# Mutating a nanobody against a CARD domain-containing protein

The target is a CARD domain-containing protein from Boreoeutheria: MADKILKDRRRLFVSSVSPGTLSSLLDELLDKKVLNQEEMERVRCENATTMDKARALIDSIIRKGPQACQILIAFICAEDSFLAEKLELSGPPSGSQLNTDSEAAPLPAPGGGHHGRHSGQL

The starting nanobody, numbered sequentially along its chain: QVQLVESGGGVVQPGRSLRLSCAASGFTLDDYASGWYRQAPGKQRELVASISAKSRNTNYADSVKGRFTISRDNSKNTMYLQMNSLKPEDTAVYYCATSVLRGLLGEKFWGQGTQVTVSS

This is the structural model for those sequences.
Amino acid sequence: MADKILKDRRRLFVSSVSPGTLSSLLDELLDKKVLNQEEMERVRCENATTMDKARALIDSIIRKGPQACQILIAFICAEDSFLAEKLELSGPPSGSQLNTDSEAAPLPAPGGGHHGRHSGQL
Amino acid sequence: QVQLVESGGGVVQPGRSLRLSCAASGFTLDDYASGWYRQAPGKQRELVASISAKSRNTNYADSVKGRFTISRDNSKNTMYLQMNSLKPEDTAVYYCATSVLRGLLGEKFWGQGTQVTVSS
């Protein structure tokens, strides 16, 4: 479940996210209506440090449930590949890649578009 | 259909520059996070530079910071890695990759790689 994944990675997310990535995540979550304006402003305005903003954000998303957590994971992968790798959110095992290379097409990010082929689930 | 093709690798002397290109087809590169990875003999593939979806952020490994610059030209659907002040330890196969979702987590789509050799 996506909420369990984020719970397990909470500490590392908080210590690793950059201010630029955090700002981008807030903007994307507001745009996709995962956060409303009041919630976004609470994260941004009631917290002085990047780490405190990161705590407020990830805890708010976890409270919203697994779908919101899936969307945050997708946005982390779209916004910051170094963070996604550090959190172990990107890339399946190498063997899965080999099994899908003949006809496989990548799935688009959430909200980025649609593509039909999907060779596996994590 | 979906393809990433690297080019621009070669053999160069230390201190010289190379520019790698990664041409994408079958999808819009700017919609996804992308990056350059490298793999030296006997080592694991490592991320050296990344550029976010919509080019909001770039990030670099400490070992290349200040020497390498990642960029993207959306009119050509192409990503670049400008590598300046090359050192022997930069010798590796360089791969471009794009992060896409498969189910709940991201997956990397990889190019075939281009060899960069820095030697006297």
């Amino acid at each position: 479940m996506a909420d369990k994944i984020l719970k397990d990675r909470r500490r590392l997310f908080v210590s690793s996210v950059s201010p630029g990535t955090l700002s981008s995540l807030l903007d994307e979550l507001l745009d996709k209506k995962v956060l409303n304006q009041e919630e976004m402003e609470r994260v941004r305005c009631e917290n002085a440090t990047t780490m405190d903003k990161a705590r407020a954000l990830i805890d708010s998303i976890i409270r919203k449930g697994p779908q919101a957590c899936q969307i945050l994971i997708a946005f982390i992968c779209a916004e910051d590949s170094f963070l996604a790798e550090k959190l172990e959110l990107s890339g399946p095992p190498s063997g899965s890649q080999l099994n899908t290379d003949s006809e496989a097409a990548p799935l688009p990010a959430p909200g980025g578009g649609h593509h039909g082929r999907h060779s596996g689930q994590l | 259909q979906v393809q990433l093709v690297e080019s621009g690798g070669g053999v160069v002397q230390p201190g010289r520059s190379l520019r790698l290109s990664c041409a994408a087809s079958g999808f819009t590169l700017d919609d996804y996070a992308s990056g350059w990875y490298r793999q030296a003999p006997g080592k694991q593939r490592e991320l050296v530079a990344s550029i976010s979806a919509k080019s909001r952020n770039t990030n670099y490994a400490d070992s290349v910071k200040g020497r390498f610059t990642i960029s993207r030209d959306n009119s050509k659907n192409t990503m670049y890695l400008q590598m300046n002040s090359l050192k022997p330890e930069d010798t590796a196969v360089y791969y471009c990759a794009t992060s896409v979702l498969r189910g709940l987590l991201g997956e990397k789509f990889w190019g075939q790689g281009t060899q960069v050799t820095v030697s006297s």

None of these binders has been made or tested, so every structure and binding effect here is a prediction.

1. Q: Should the binder with S to H at position 52 and N to I at position 59 bind worse than the starting design? A: Yes, it is predicted to bind far worse. In the binder's CDR2, S52 rests against target E79 and N59 against target F82. The variant has no reliable modelled pose, and neither mutation can be blamed alone.

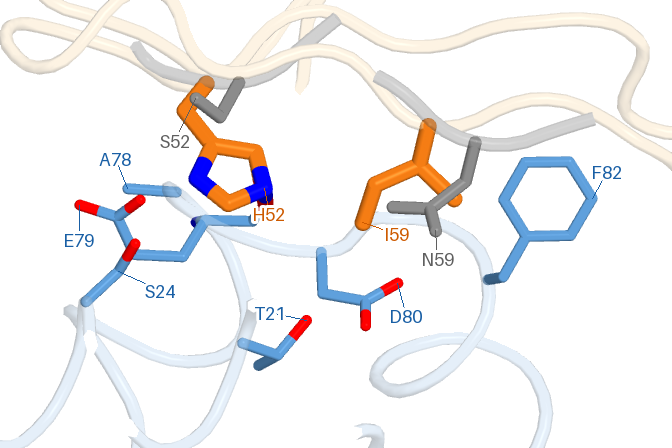
S to H at 52 and N to I at 59 near target E79 and F82, with old side chains gray, new ones orange and target residues blue. In every panel, a dashed line is a polar contact in that particular model; the description keeps to bonds found in a majority of the models.

2. Q: Does S to Q at position 50 outperform the starting design? A: No, they are predicted to perform alike. In CDR2, Q50 keeps serine's contact with target F82, reaches target D80 and hydrogen-bonds to target S81. The binder shifts and R102 leaves target H118, so gains and losses may cancel.

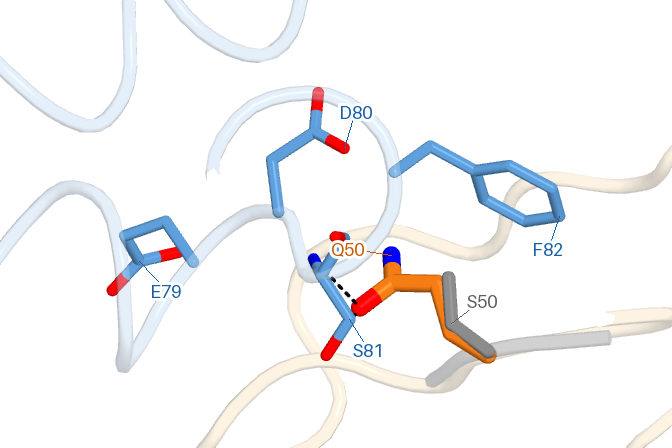
S to Q at 50, with target D80, S81 and F82.

3. Q: True or false: L to M at position 105 loosens binding. A: False; predicted binding is roughly equal. Both side chains lie against target L89, suggesting that this CDR3 position accepts either hydrophobic shape.

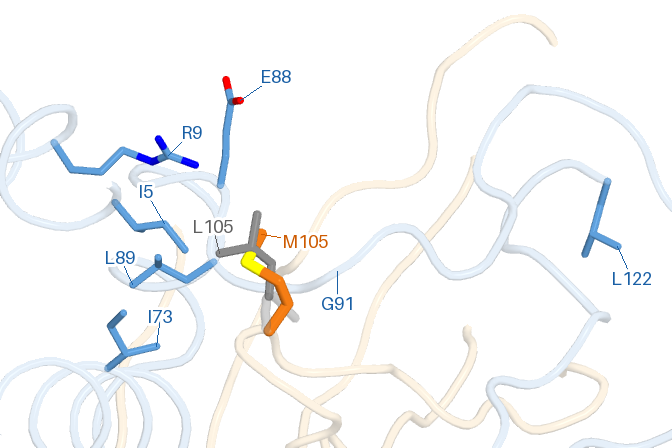
L to M at 105, with target I5, I73 and L89.

4. Q: Should E to T at position 107 weaken binding? A: No, it should stay about the same. In CDR3, E107 only grazes target Q97, and T107 only grazes target G91. A charge so peripheral probably contributes little.

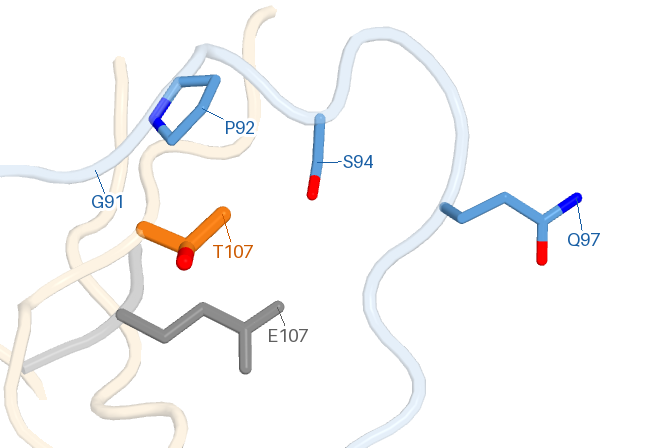
E to T at 107, with target G91 and Q97.

5. Q: Does R to P at position 102 beat the starting design? A: No, it is predicted to underperform. R102 in CDR3 leans on target H118, while the proline variant cannot be placed with confidence. Proline restricts the backbone and may distort the loop.

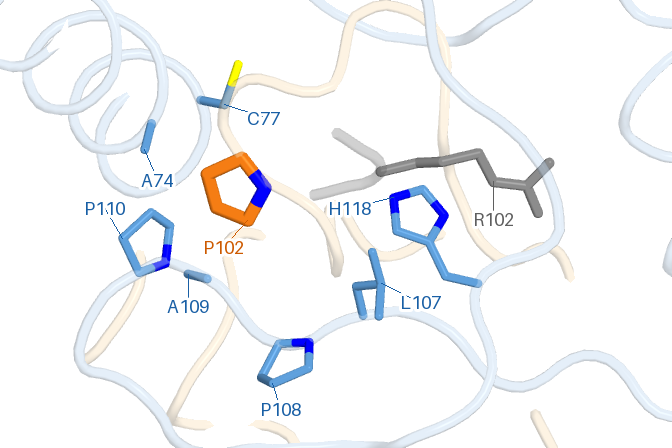
R to P at 102, laid onto the earlier design's pose, with target P108 and H118.

6. Q: True or false: G to P at position 106 with E to Y at position 107 binds less tightly. A: False; computed binding is about level. The backbone hydrogen bonds from binder G106 to target L89 and G91 give way to P106 packing against target C77, which may compensate. Y107 merely brushes target L107.

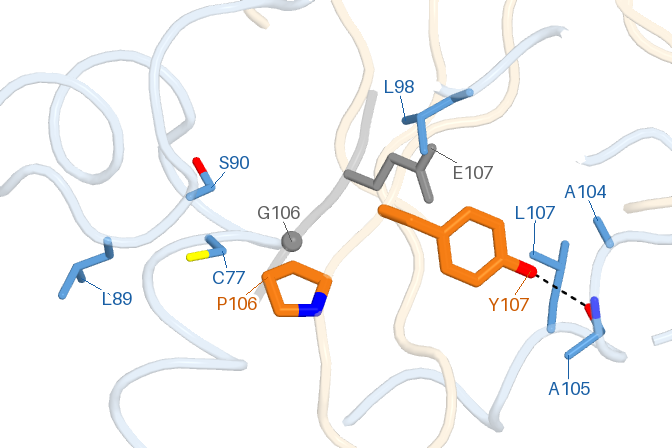
G to P at 106 and E to Y at 107, with target C77, L89 and L107.

7. Q: Should F to Y at position 109 make binding worse? A: No, about the same is expected. F109 in CDR3 has no consistent partner, whereas Y109 meets target P106 and L107. Meanwhile, binder Y32 and R102 lose their contacts, possibly offsetting the gain.

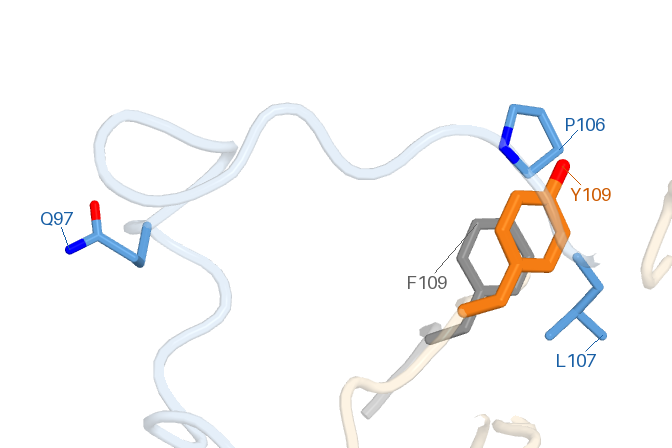
F to Y at 109, with target P106 and L107.

8. Q: Does V to Q at position 100 improve on the starting design? A: No, they are modelled to bind alike, and the start remains the best design so far. Both residues touch target P106, so this CDR3 contact seems not to require a hydrophobic side chain.

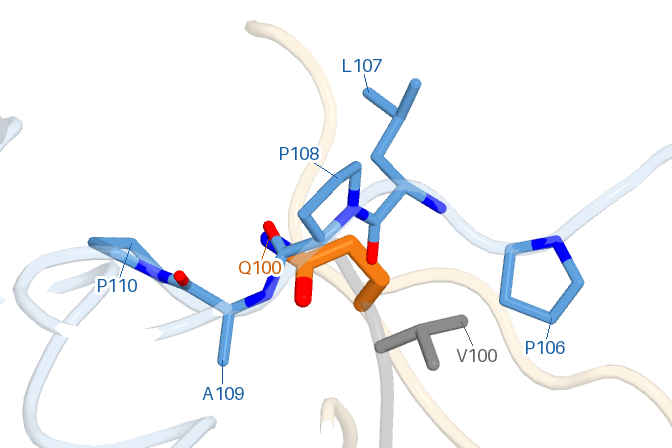
V to Q at 100, with target P106, L107 and P108.

9. Q: True or false: N to Q at position 57 loosens binding. A: False; it is predicted to bind more tightly and becomes the best design so far. N57 in CDR2 hydrogen-bonds to target S24. Q57 instead bonds to target T21 and to both the side chain and backbone of target E79. One extra methylene probably brings the amide within reach of better partners. As the pose adjusts, binder L104 also gains a backbone hydrogen bond to target Q70.

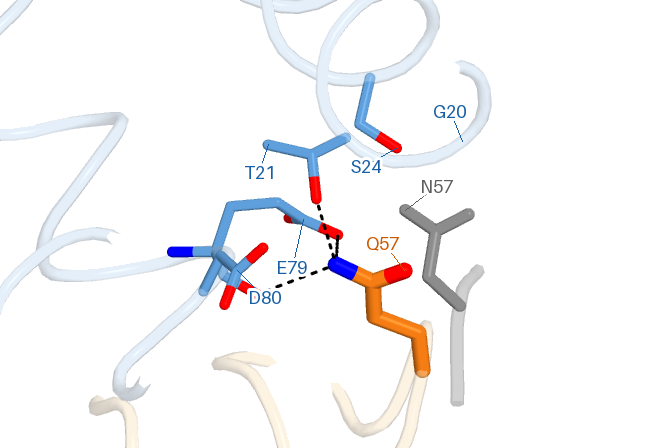
N to Q at 57, with target T21, S24 and E79.

10. Q: Does L to M at position 101 outperform the best design so far? A: Yes, by a large predicted margin, and M101 is carried forward with Q57. L101 in CDR3 touches target A74, while M101 spans target A74 and C77, about one helical turn apart. The flexible, unbranched chain probably follows this nonpolar surface more closely. The binder also resettles, bringing L105 against target I5.

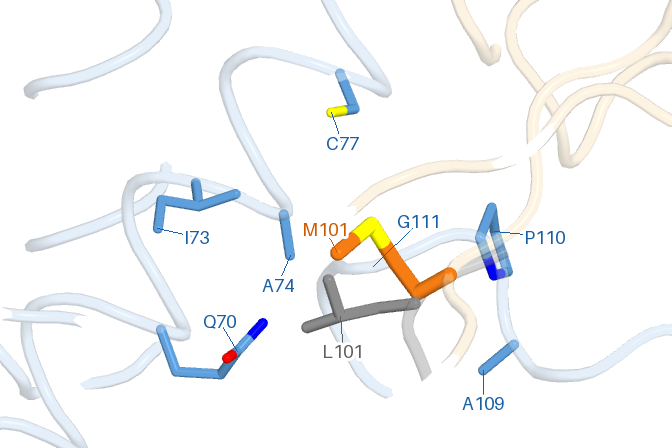
L to M at 101, with target I73, A74 and C77.

11. Q: Should Q to Y at position 57 bind worse than the best design so far? A: Yes, it should bind worse. Y57 lies against target S24 but gives up glutamine's hydrogen bonds to target T21 and the E79 backbone. Ring packing appears to be a poor substitute at this polar site.

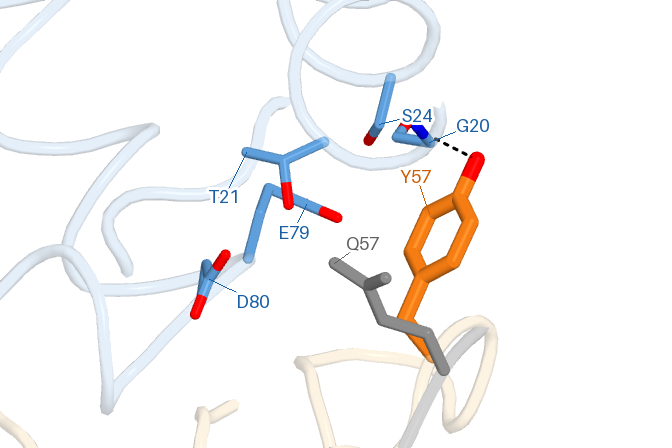
Q to Y at 57, with target T21, S24 and E79.

12. Q: Does S to G at position 50 with S to R at position 52 improve binding? A: No, predicted binding is far worse. The serines contact target F82 and E79 respectively, and no dependable pose emerges for the variant. Arginine might look like a partner for target E79, but it may be too bulky here. The glycine's effect cannot be separated out.

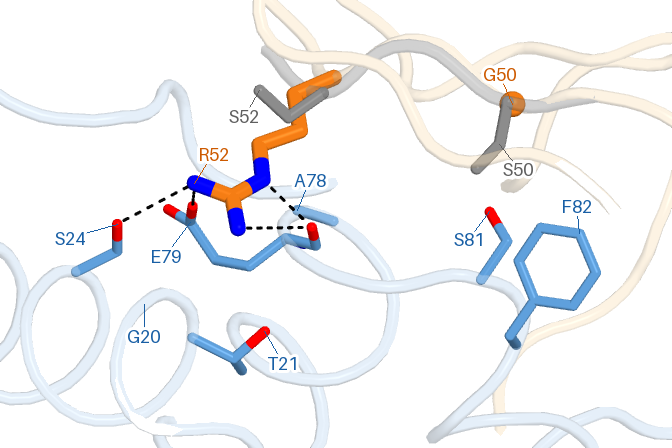
S to G at 50 and S to R at 52, with target E79 and F82.

13. Q: True or false: Y to S at position 32 loosens binding. A: True, it is predicted to bind far less tightly. Y32 in CDR1 rests on target L107, whereas S32 makes no lasting contact. The pose moves, and binder Q57 loses its bond to the backbone of target E79. The ring may help orient the binder beyond its own contact.

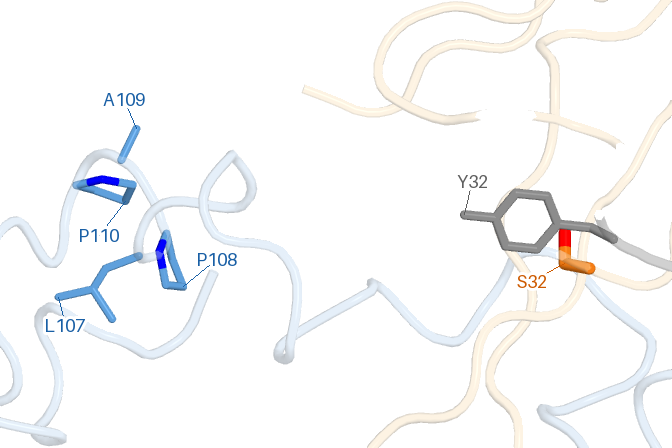
Y to S at 32, with target L107 and P108.

14. Q: Should A to V at position 53 weaken binding? A: No, it should be about the same. This CDR2 position keeps its backbone-to-backbone hydrogen bond with target A78. Valine adds packing against that residue, with no clear benefit.

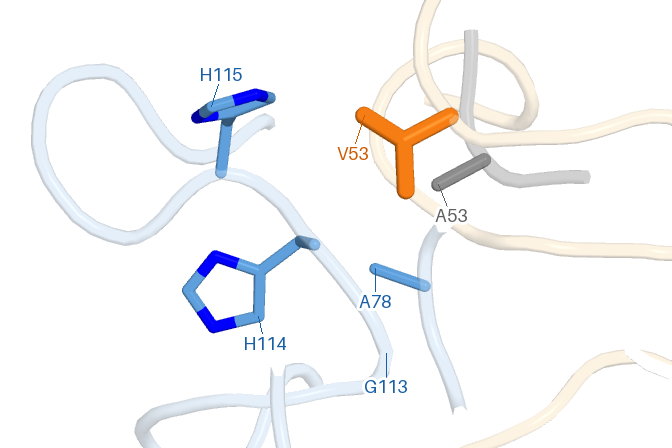
A to V at 53, with target A78 and H115.

15. Q: Does L to F at position 104 outperform the best design so far? A: No, it is expected to underperform. Both CDR3 side chains contact target M1 and I5, but F104 packs against target Q70 in place of leucine's backbone hydrogen bond to it. The larger ring may hold the backbone out of position.

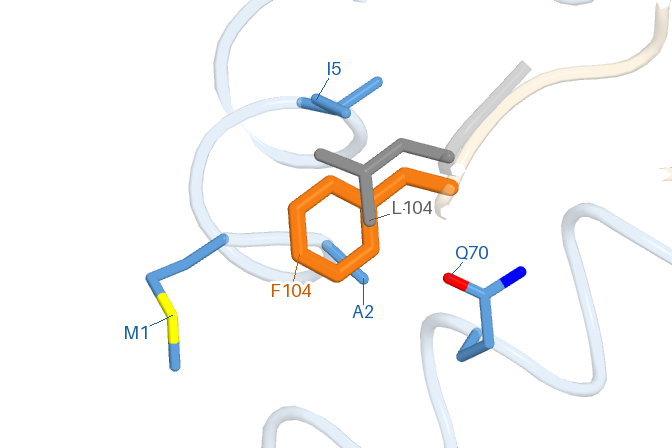
L to F at 104, with target M1, I5 and Q70.

16. Q: True or false: K to R at position 54 with Q to N at position 57 binds less tightly. A: True, predicted binding is weaker, so the design with Q57 and M101 stays. Neither K54 nor R54 steadily touches the target. N57 hydrogen-bonds to target E79 but misses its backbone and target T21. The shorter amide is the likelier cause, consistent with variant 9.

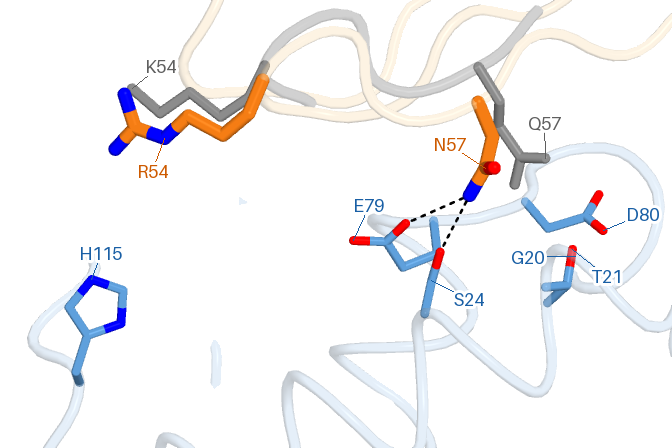
K to R at 54 and Q to N at 57, with target T21 and E79.

17. Q: Should S to Y at position 52 make binding worse? A: Yes, far worse in the prediction. S52 sits against target E79, and with tyrosine there the binder has no trustworthy pose. This single mutation suggests that space is tight, which also fits the histidine and arginine variants.

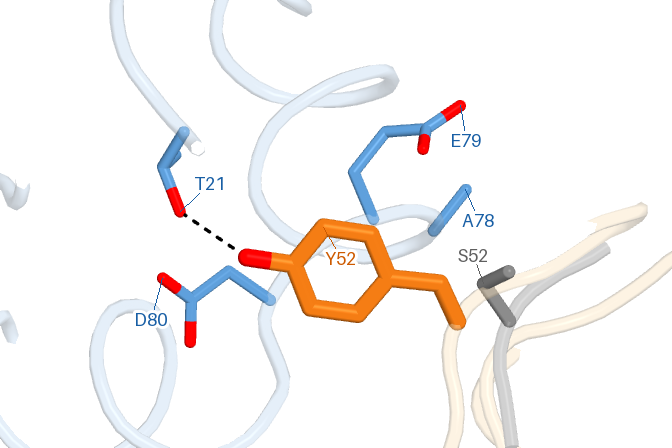
S to Y at 52, with target A78, E79 and D80.

18. Q: Does A to Y at position 53 with K to N at position 108 outperform the best design so far? A: Yes, it is predicted to bind better, and both mutations are kept. Y53 retains the backbone bond to target A78 and adds packing there. In CDR3, K108 skims target S81, E85 and S90, and N108 skims only E85. Neither mutation is tried alone, and since V53 also packs on target A78 without benefit, the contacts do not explain the gain.

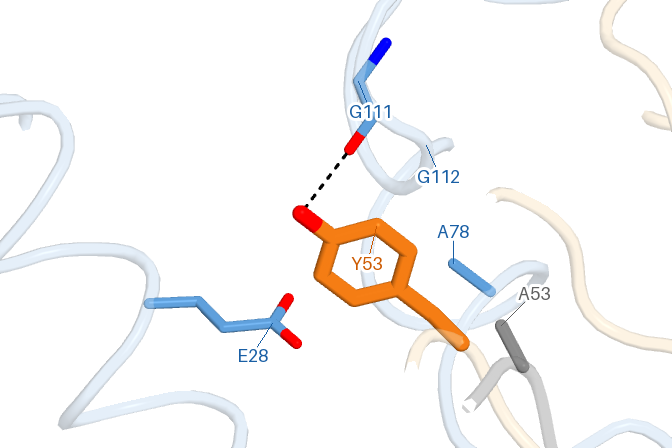
A to Y at 53, with target E28 and A78.

The best design overall carries Y53, Q57, M101 and N108, and is predicted to bind far better than the start, with a confidently modelled interface: QVQLVESGGGVVQPGRSLRLSCAASGFTLDDYASGWYRQAPGKQRELVASISYKSRQTNYADSVKGRFTISRDNSKNTMYLQMNSLKPEDTAVYYCATSVMRGLLGENFWGQGTQVTVSS

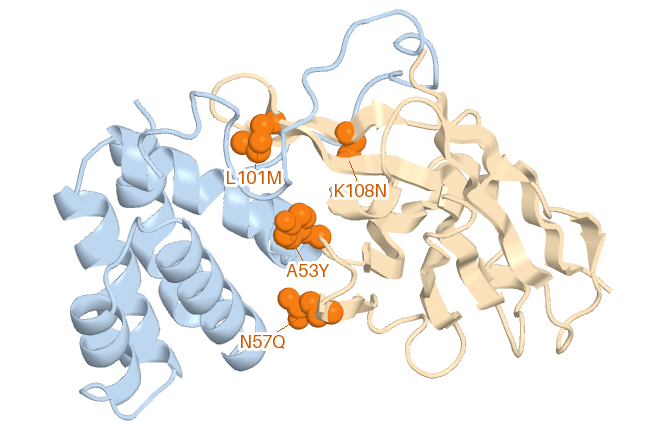
The final complex, with the target pale blue, the binder pale orange and side chains that differ from the start as orange spheres.

For this target, the predictions favor a polar CDR2 and flexible hydrophobic packing from CDR3. Around target E79, they favor a small serine at binder position 52 and a glutamine at 57 that also reaches target T21. In CDR3, they favor methionine at 101 against target A74 and C77, and leucine at 104 against target M1 and I5. Tyrosine is strongly preferred to serine at binder position 32, while Y53 and N108 are supported only as a pair.

Several unmutated binder residues also carry the modelled interface. R56 forms salt bridges with target E28 and E79, Y37 hydrogen-bonds to target E85, and L47 and A61 cover target F82.

The predictions argue against bulk at binder position 52, tyrosine or asparagine at 57, proline at 102 and phenylalanine at 104. Positions 100, 105, 107 and 109 tolerate the mutations tried, and extra contacts alone, as with Q50, V53 and Y109, do not guarantee better predicted binding.